# Side-chain swaps in a nanobody against ribonuclease VapC

The target is ribonuclease VapC from an Armatimonadota bacterium.

Target sequence: MSQNEFILDSYAMLVFLQKEPGYGRVEALLKRAMSGEVKLHISAINMAEVQYYVIRRGRDAAKILAALEALPFRVESADSYIPAAVELKAKYGIPLPDCFAAAVAQDLKCPLVTGDREFRKLGEAVTVEWLR

Starting nanobody, numbered sequentially along the chain: QVQLVESGGGLVRPGGSLRLSCAASGSTSGILVMGWYRQAPGKQRELVARINFNGRTGYADSVKGRFTISRDNAKNAVYLQMNSLKPEDTAVYYCNALPLEGSLYEYWGQGTQVTVSS

The two are predicted to dock like this:
């Protein structure tokens, strides 16, 4: 079955920005999103993590932040996902930012693209596309 | 992989107008940010205007209200309309692009001279 919607978390975006193993898959998804072939989602919480990483690096932060803003993401509001994220935190004990990514993936019923091993704790609660 | 070619520079009197064009060629899935920088003799290169793929713009304070940046995503082209030109706008103007390819690798054009003089 063809999949045309994906959730990315901060792990996936940092893999792309740092050219770590798995970056080619993230690049391919971004290219397909630029062409309108797929829809990409990211929680506002996870986007904040990416932006913090970029600002902390210091150099060329303004250019990279402008590029991130131009990427064709649907940035999912944190407010609407608080109840779901808290339930996931209480049940599985993974970090709260990861719970927001999982909550979006559950709501939209589409794969979460990541390599963050914390998501293994969710089992079948979320479909994960692993970047490794 | 991305090549940038500027055009439209030249000599103009104070108060005049010029329109700079820059076309990107080569293989690209999309250019996330395009812009114009300038460098006067003995000075550092400075941002003039920037435009994102989604149309959002940014301008240096020194050109706000006088310059307008626009882009044509289908042609991978960026334009700078420069009105009310002043002698201090004299510089080499460089096209800049930040494509998705290569984890946001930055590309520069060769530059086009703009001279504002009576």
């Amino acid at each position: 079955m063809s999949q045309n919607e994906f959730i990315l978390d901060s792990y996936a975006m940092l893999v792309f920005l740092q050219k770590e193993p798995g970056y080619g898959r993230v690049e391919a998804l971004l290219k397909r999103a630029m062409s309108g072939e797929v829809k990409l989602h990211i929680s506002a919480i996870n986007m904040a993590e990416v932006q913090y990483y970029v600002i902390r690096r210091g150099r060329d932060a303004a250019k990279i932040l402008a590029a991130l803003e131009a990427l064709p993401f649907r940035v999912e509001s944190a407010d609407s996902y608080i109840p779901a994220a808290v339930e996931l935190k209480a049940k599985y004990g993974i970090p709260l930012p990861d719970c927001f990514a999982a909550a979006v993936a559950q709501d939209l019923k589409c794969p979460l693209v990541t390599g963050d091993r914390e998501f293994r704790k969710l089992g079948e609660a979320v479909t994960v596309e692993w970047l490794r | 992989q991305v090549q940038l070619v500027e055009s439209g520079g030249g000599l103009v009197r104070p108060g005049g107008s010029l329109r700079l064009s820059c076309a990107a060629s080569g293989s690209t899935s999309g250019i996330l940010v395009m812009g114009w920088y300038r460098q006067a003799p003995g000075k550092q290169r400075e941002l003039v205007a920037r435009i994102n793929f989604n149309g959002r713009t940014g301008y240096a304070d020194s050109v706000k209200g006088r310059f307008t940046i626009s882009r044509d995503n289908a042609k991978n082209a960026v334009y700078l309309q420069m009105n009310s030109l002043k002698p201090e706008d004299t510089a080499v103007y460089y096209c800049n692009a930040l494509p998705l390819e290569g984890s946001l690798y930055e590309y520069w054009g060769q530059g086009t001279q703009v001279t504002v003089s009576s």

All structures and rankings here are computed predictions, not measurements of binding.

## CDR3 and CDR2

The first mutant swaps Leu98 to Arg in CDR3, where the leucine only grazes target Lys63 and Ala67. It ranks far lower than the starting design, which remains the baseline. No reliable pose emerges, so contacts cannot explain the drop, though a positive charge beside target Lys63 may be unfavorable.

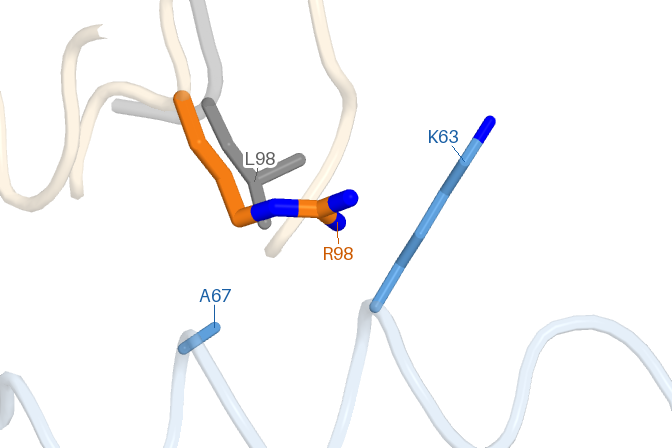
Leu98 to Arg near target Lys63 and Ala67, with the old side chain gray, the new one orange and target residues blue. The close-ups each come from a single predicted structure, whose polar contacts are dashed; the discussion ignores those that don't recur across predictions.

Glu101 to Asp shortens an acidic CDR3 residue that brushes target Glu27. The mutant ranks far higher and becomes the baseline. Asp101 forms a salt bridge with target Lys19, while the binder's Leu98 and Leu100 gain packing and its Val33 and Arg56 lose some. The shorter side chain probably places its charge better between the target's acidic and basic groups.

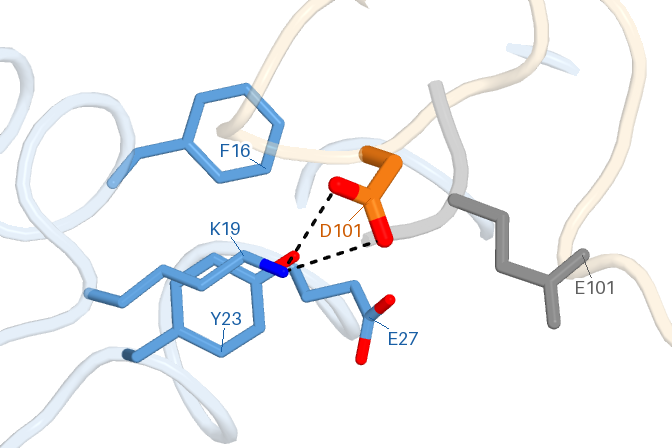
Glu101 to Asp, with target Phe16, Lys19, Tyr23 and Glu27.

In CDR2, Phe53 to Gln replaces a ring resting on target Met34 and Pro72. This swap ranks lower and is dropped. Gln53 still meets Met34 and hydrogen-bonds to the backbone of target Ala70, but in this pose the bond apparently does not repay the lost aromatic packing.

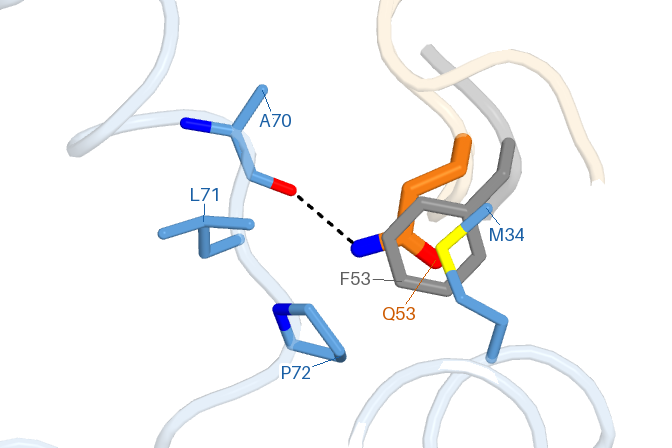
Phe53 to Gln, with target Met34, Ala70, Leu71 and Pro72.

## CDR1 and CDR3 around target Phe16 and Met34

The next mutant combines Gly30 to Asn in CDR1 with Gly102 to Arg and Ser103 to Gly in CDR3. Gly30 and Ser103 lightly touch target Met34 and Lys19, respectively, and the Gly102 backbone hydrogen-bonds to target Tyr23. The combination ranks higher, and all three swaps carry forward.

The pose shifts: Asn30 lies against target Met34, the Arg102 backbone bonds to target Glu27, and Gly103 skims the surface around target Phe16. The binder's Leu32 and Val33 regain packing, while Asp101 loses its bridge to target Lys19. Better overall seating may explain the gain, but no single swap can be credited.

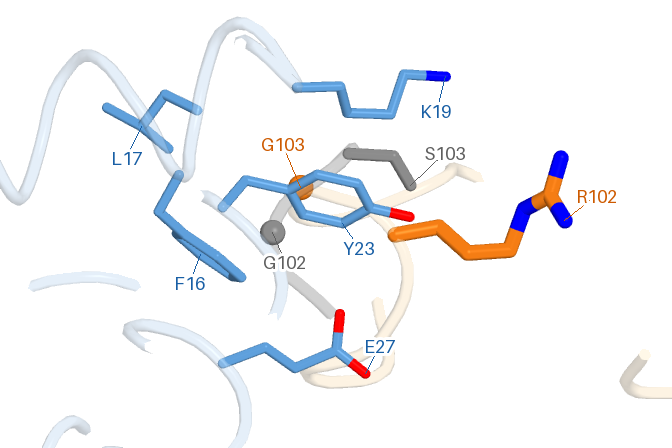
Gly102 to Arg and Ser103 to Gly near target Phe16, Leu17, Lys19, Tyr23 and Glu27, with the old binder overlaid on the new pose.

Leu100 to Ile moves the branch point of a CDR3 side chain nestled against target Phe16, Leu30 and Lys31. The mutant ranks lower, so leucine stays. Ile100 keeps those partners and adds target Met34, but the binder's Tyr37 and Asn52 lose hydrogen bonds. Branching nearer the backbone may nudge the rest of the interface out of place.

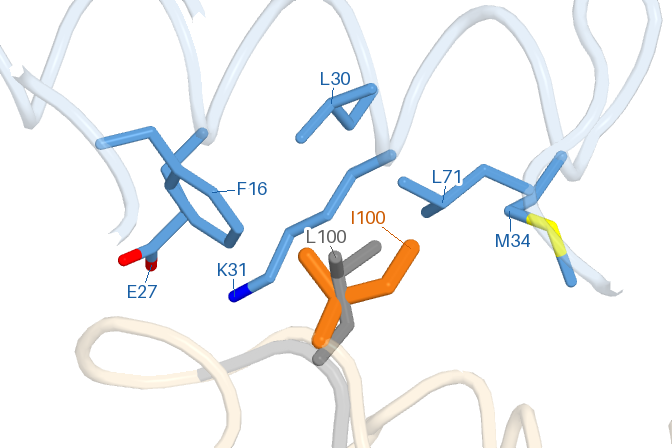
Leu100 to Ile, with target Phe16, Leu30, Lys31 and Met34.

Leu32 to Tyr alters a CDR1 residue that sits on target Met34, Ala67 and Leu71. It ranks far lower, leaving the baseline unchanged. The complex cannot be placed with confidence. A plausible reason is that this nonpolar patch lacks room for a rigid ring with a polar tip.

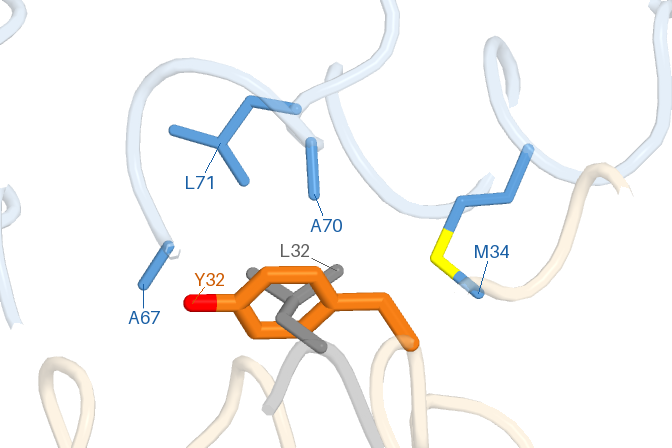
Leu32 to Tyr, with target Met34, Ala67, Ala70 and Leu71.

Back in CDR3, Leu98 to Phe enlarges a residue that now leans on target Lys63. The result ranks lower and is set aside. The ring also reaches target Ile64 and Ala67, but framework Tyr37 loses its hydrogen bonds to target Asp60 and Lys63. The added bulk seems to cost more in polar contacts than it gains in packing.

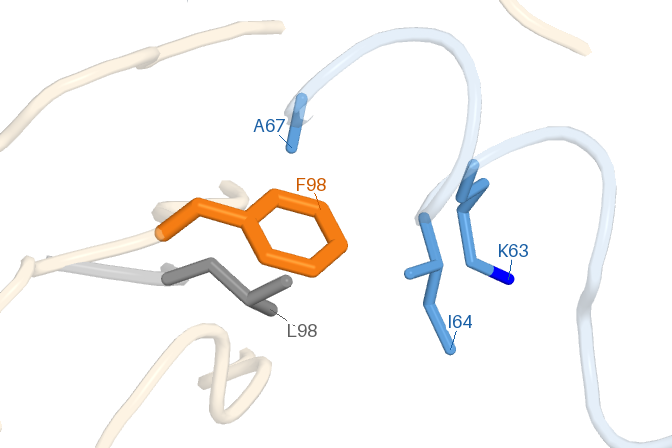
Leu98 to Phe, with target Lys63, Ile64 and Ala67.

Gly103 to Asn adds a side chain where CDR3 passes lightly over target Phe16, Leu17, Lys19, Tyr23 and Glu27. This mutant ranks far lower, and glycine is retained. With no dependable pose the cause is uncertain, but the loop may need glycine's small size or backbone freedom.

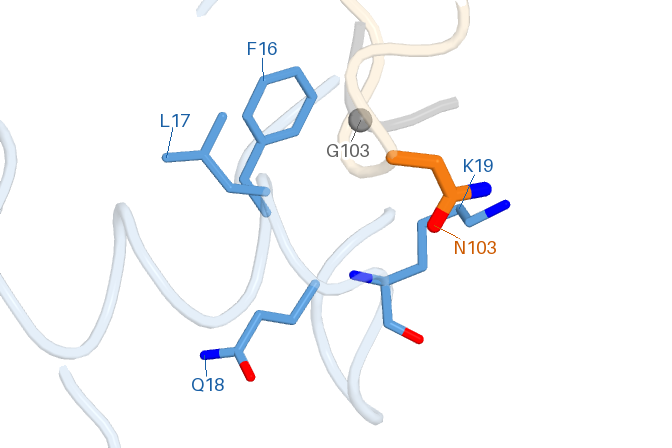
Gly103 to Asn, overlaid on the earlier pose, with target Phe16, Leu17, Gln18 and Lys19.

Leu104 to Phe changes a CDR3 contact with target Phe16 and Leu17. The swap ranks far lower and is not kept. Phe104 holds both partners and extends to target Ile64, Ala67, Leu68 and Leu71, while binder Tyr37 loses its bond to target Asp60. These contacts do not explain so large a drop, although crowding is possible.

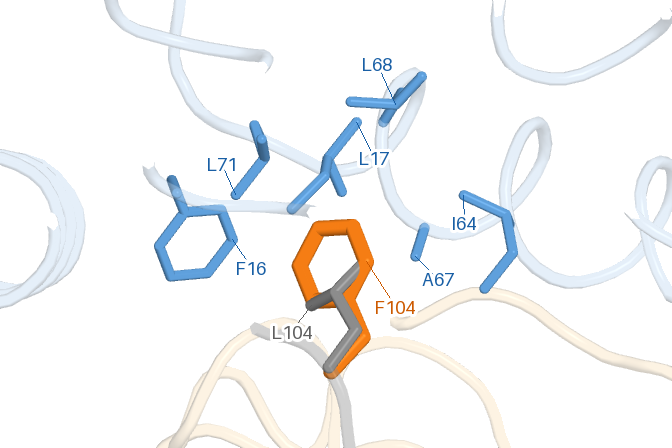
Leu104 to Phe, with target Phe16, Leu17, Ile64, Ala67, Leu68 and Leu71.

Leu100 to Trp puts a double ring where the leucine meets target Phe16, Leu30 and Lys31. The baseline stands, as the mutant ranks far lower. Trp100 leaves Phe16 and picks up target Glu27 and Met34, while the binder's Leu32 and Phe53 both lose Met34. Together with the isoleucine result, this suggests that leucine's shape matters beyond its hydrophobicity.

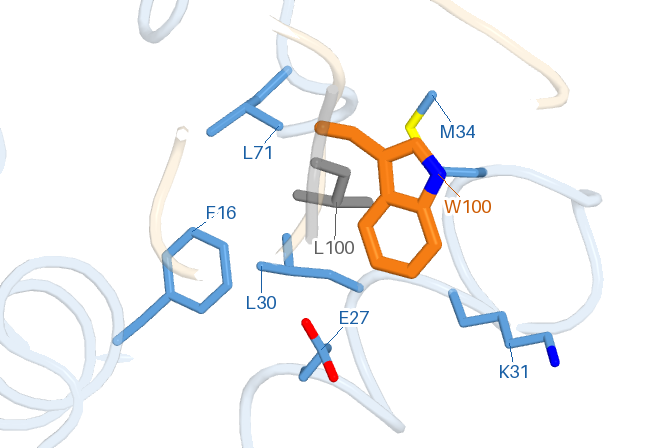
Leu100 to Trp, with target Phe16, Glu27, Leu30, Lys31 and Met34.

Arg102 to Ile replaces a charged CDR3 residue whose backbone bonds to target Glu27. It ranks far lower, so arginine remains. In a shifted pose, Ile102 settles against target Leu17, Ile64, Ala67 and Leu71, and the binder's Asn30 and Val33 lose their packing. The nonpolar side chain may draw the loop into this patch at the expense of CDR1.

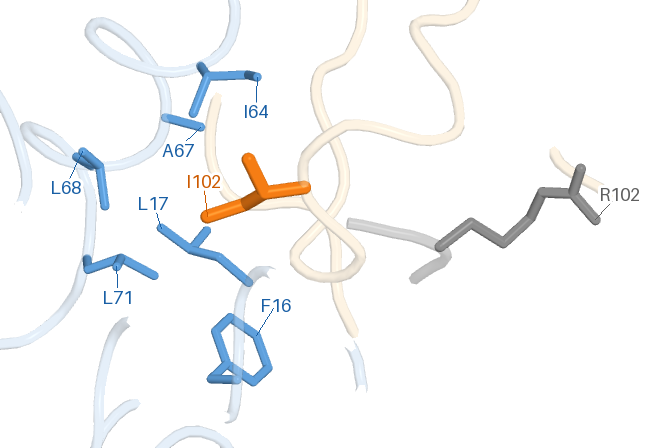
Arg102 to Ile near target Leu17, Ile64, Ala67 and Leu71, with the old binder overlaid on the new pose.

## CDR2 and CDR1 along the helix bearing target Ala70

Phe53 to Gln is now made on the current baseline, where the ring rests only on target Met34. The mutant ranks higher and takes over as the baseline. Gln53 makes only glancing contact with target Met34 and Ala70, but new hydrogen bonds join binder Asn54 to target Glu69, the Arg102 backbone to target Lys19, and the Gly103 backbone to target Glu27.

The same swap ranks lower on the earlier baseline, where the ring also covers target Pro72. With less packing to surrender, removing it probably lets the loops settle into better polar contacts.

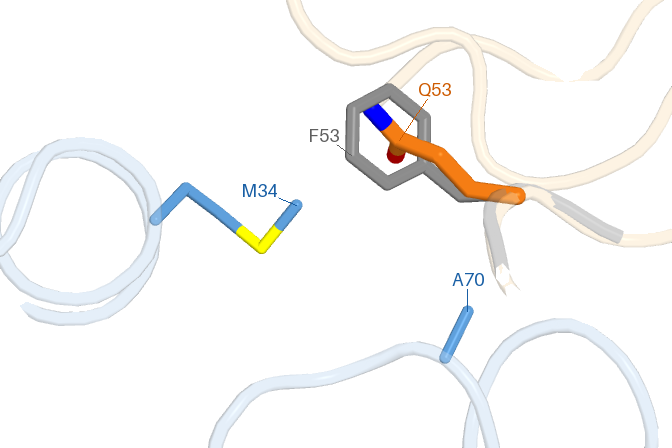
Phe53 to Gln, with target Met34 and Ala70.

In CDR1, Val33 to Tyr enlarges a residue lying against target Ala66 and Ala67. This ranks far lower and is discarded. Tyr33 keeps only Ala66, binder Leu32 also loses Ala67, and binder Tyr37 loses its bonds to target Asp60 and Lys63. Alanines allow a close approach, and the ring likely props the binder away from the helix.

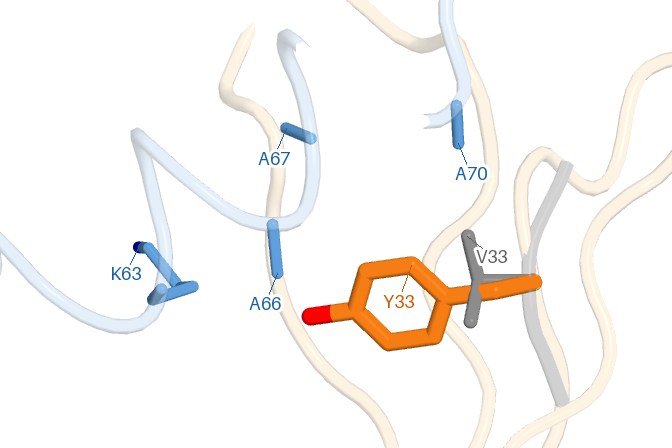
Val33 to Tyr near target Lys63, Ala66, Ala67 and Ala70, with the old binder overlaid on the new pose.

## CDR3 beside target Glu27 and Lys63

Arg102 to Thr changes a residue whose backbone now bonds to both target Lys19 and Glu27. The mutant ranks lower and is not carried forward. Thr102 contacts target Phe16, Lys19 and Tyr23 and bonds to Glu27 through both side chain and backbone. However, the bond to Lys19 disappears, as does the one from binder Gly103 to Glu27. Like isoleucine, threonine branches near the backbone, which may distort this loop.

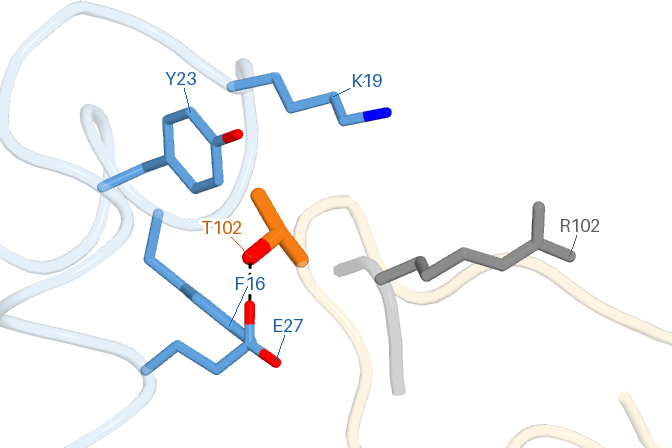
Arg102 to Thr near target Phe16, Lys19, Tyr23 and Glu27, with the old binder overlaid on the new pose.

Leu98 to Ile reshapes the side chain resting on target Lys63. It ranks lower, and leucine is kept. Ile98 still meets Lys63, but binder Asn52 loses its hydrogen bonds to target Ala66 and Glu69. The altered branching may shift how CDR2 sits on the helix.

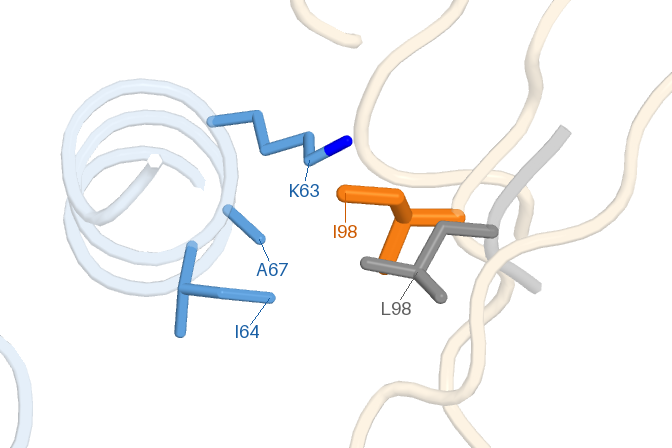
Leu98 to Ile, with target Lys63, Ile64 and Ala67.

Gly103 to Pro replaces a residue whose backbone hydrogen-bonds to target Glu27. The mutant ranks far lower, and the baseline holds. No trustworthy pose is predicted. Proline lacks a backbone NH and restricts the chain, so, as with asparagine, the loop may be unable to adopt the shape that glycine allows.

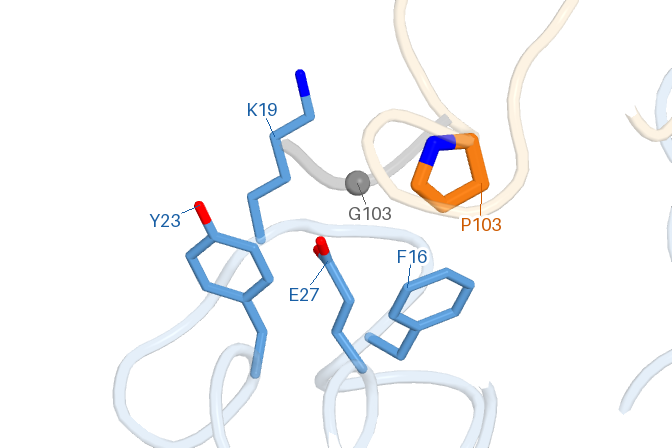
Gly103 to Pro, overlaid on the earlier pose, with target Phe16, Lys19, Tyr23 and Glu27.

## The whole interface

The best design carries Gly30 to Asn, Phe53 to Gln, Glu101 to Asp, Gly102 to Arg and Ser103 to Gly. It ranks far higher than the start, and its interface is predicted with confidence.

Final sequence: QVQLVESGGGLVRPGGSLRLSCAASGSTSNILVMGWYRQAPGKQRELVARINQNGRTGYADSVKGRFTISRDNAKNAVYLQMNSLKPEDTAVYYCNALPLDRGLYEYWGQGTQVTVSS

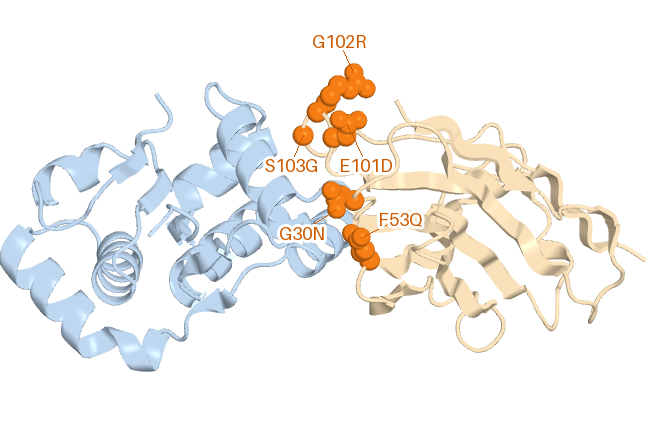
The final complex, with the target pale blue, the binder pale orange and side chains that differ from the start as orange spheres.

The predictions favor moderately sized aliphatic side chains on this target's helices. Binder Leu32 covers target Met34, Ala67, Ala70 and Leu71, Val33 sits on target Ala66 and Ala67, Leu100 and Leu104 share target Phe16, and Leu98 lies along target Lys63. Polar groups surround this core: binder Tyr37, Asn96 and Glu106 engage target Lys63, and binder Asn52 and Asn54 bond to target Glu69, although none of these five is swapped directly.

In CDR3, the favored residues are Arg102 and Gly103, which bond to the target through their backbones. Asp is preferred to Glu at binder position 101, though it ends up near the like-charged target Glu27 without its earlier salt bridge. Glutamine at binder position 53 is favored only after the pose shifts, so a swap's value can depend on its background.

The predictions disfavor aromatic rings at binder positions 32, 33, 98, 100 and 104, branching near the backbone at 98, 100 and 102, arginine at 98, and asparagine or proline at 103. Extra packing at one position tends to rank lower when it costs hydrogen bonds elsewhere.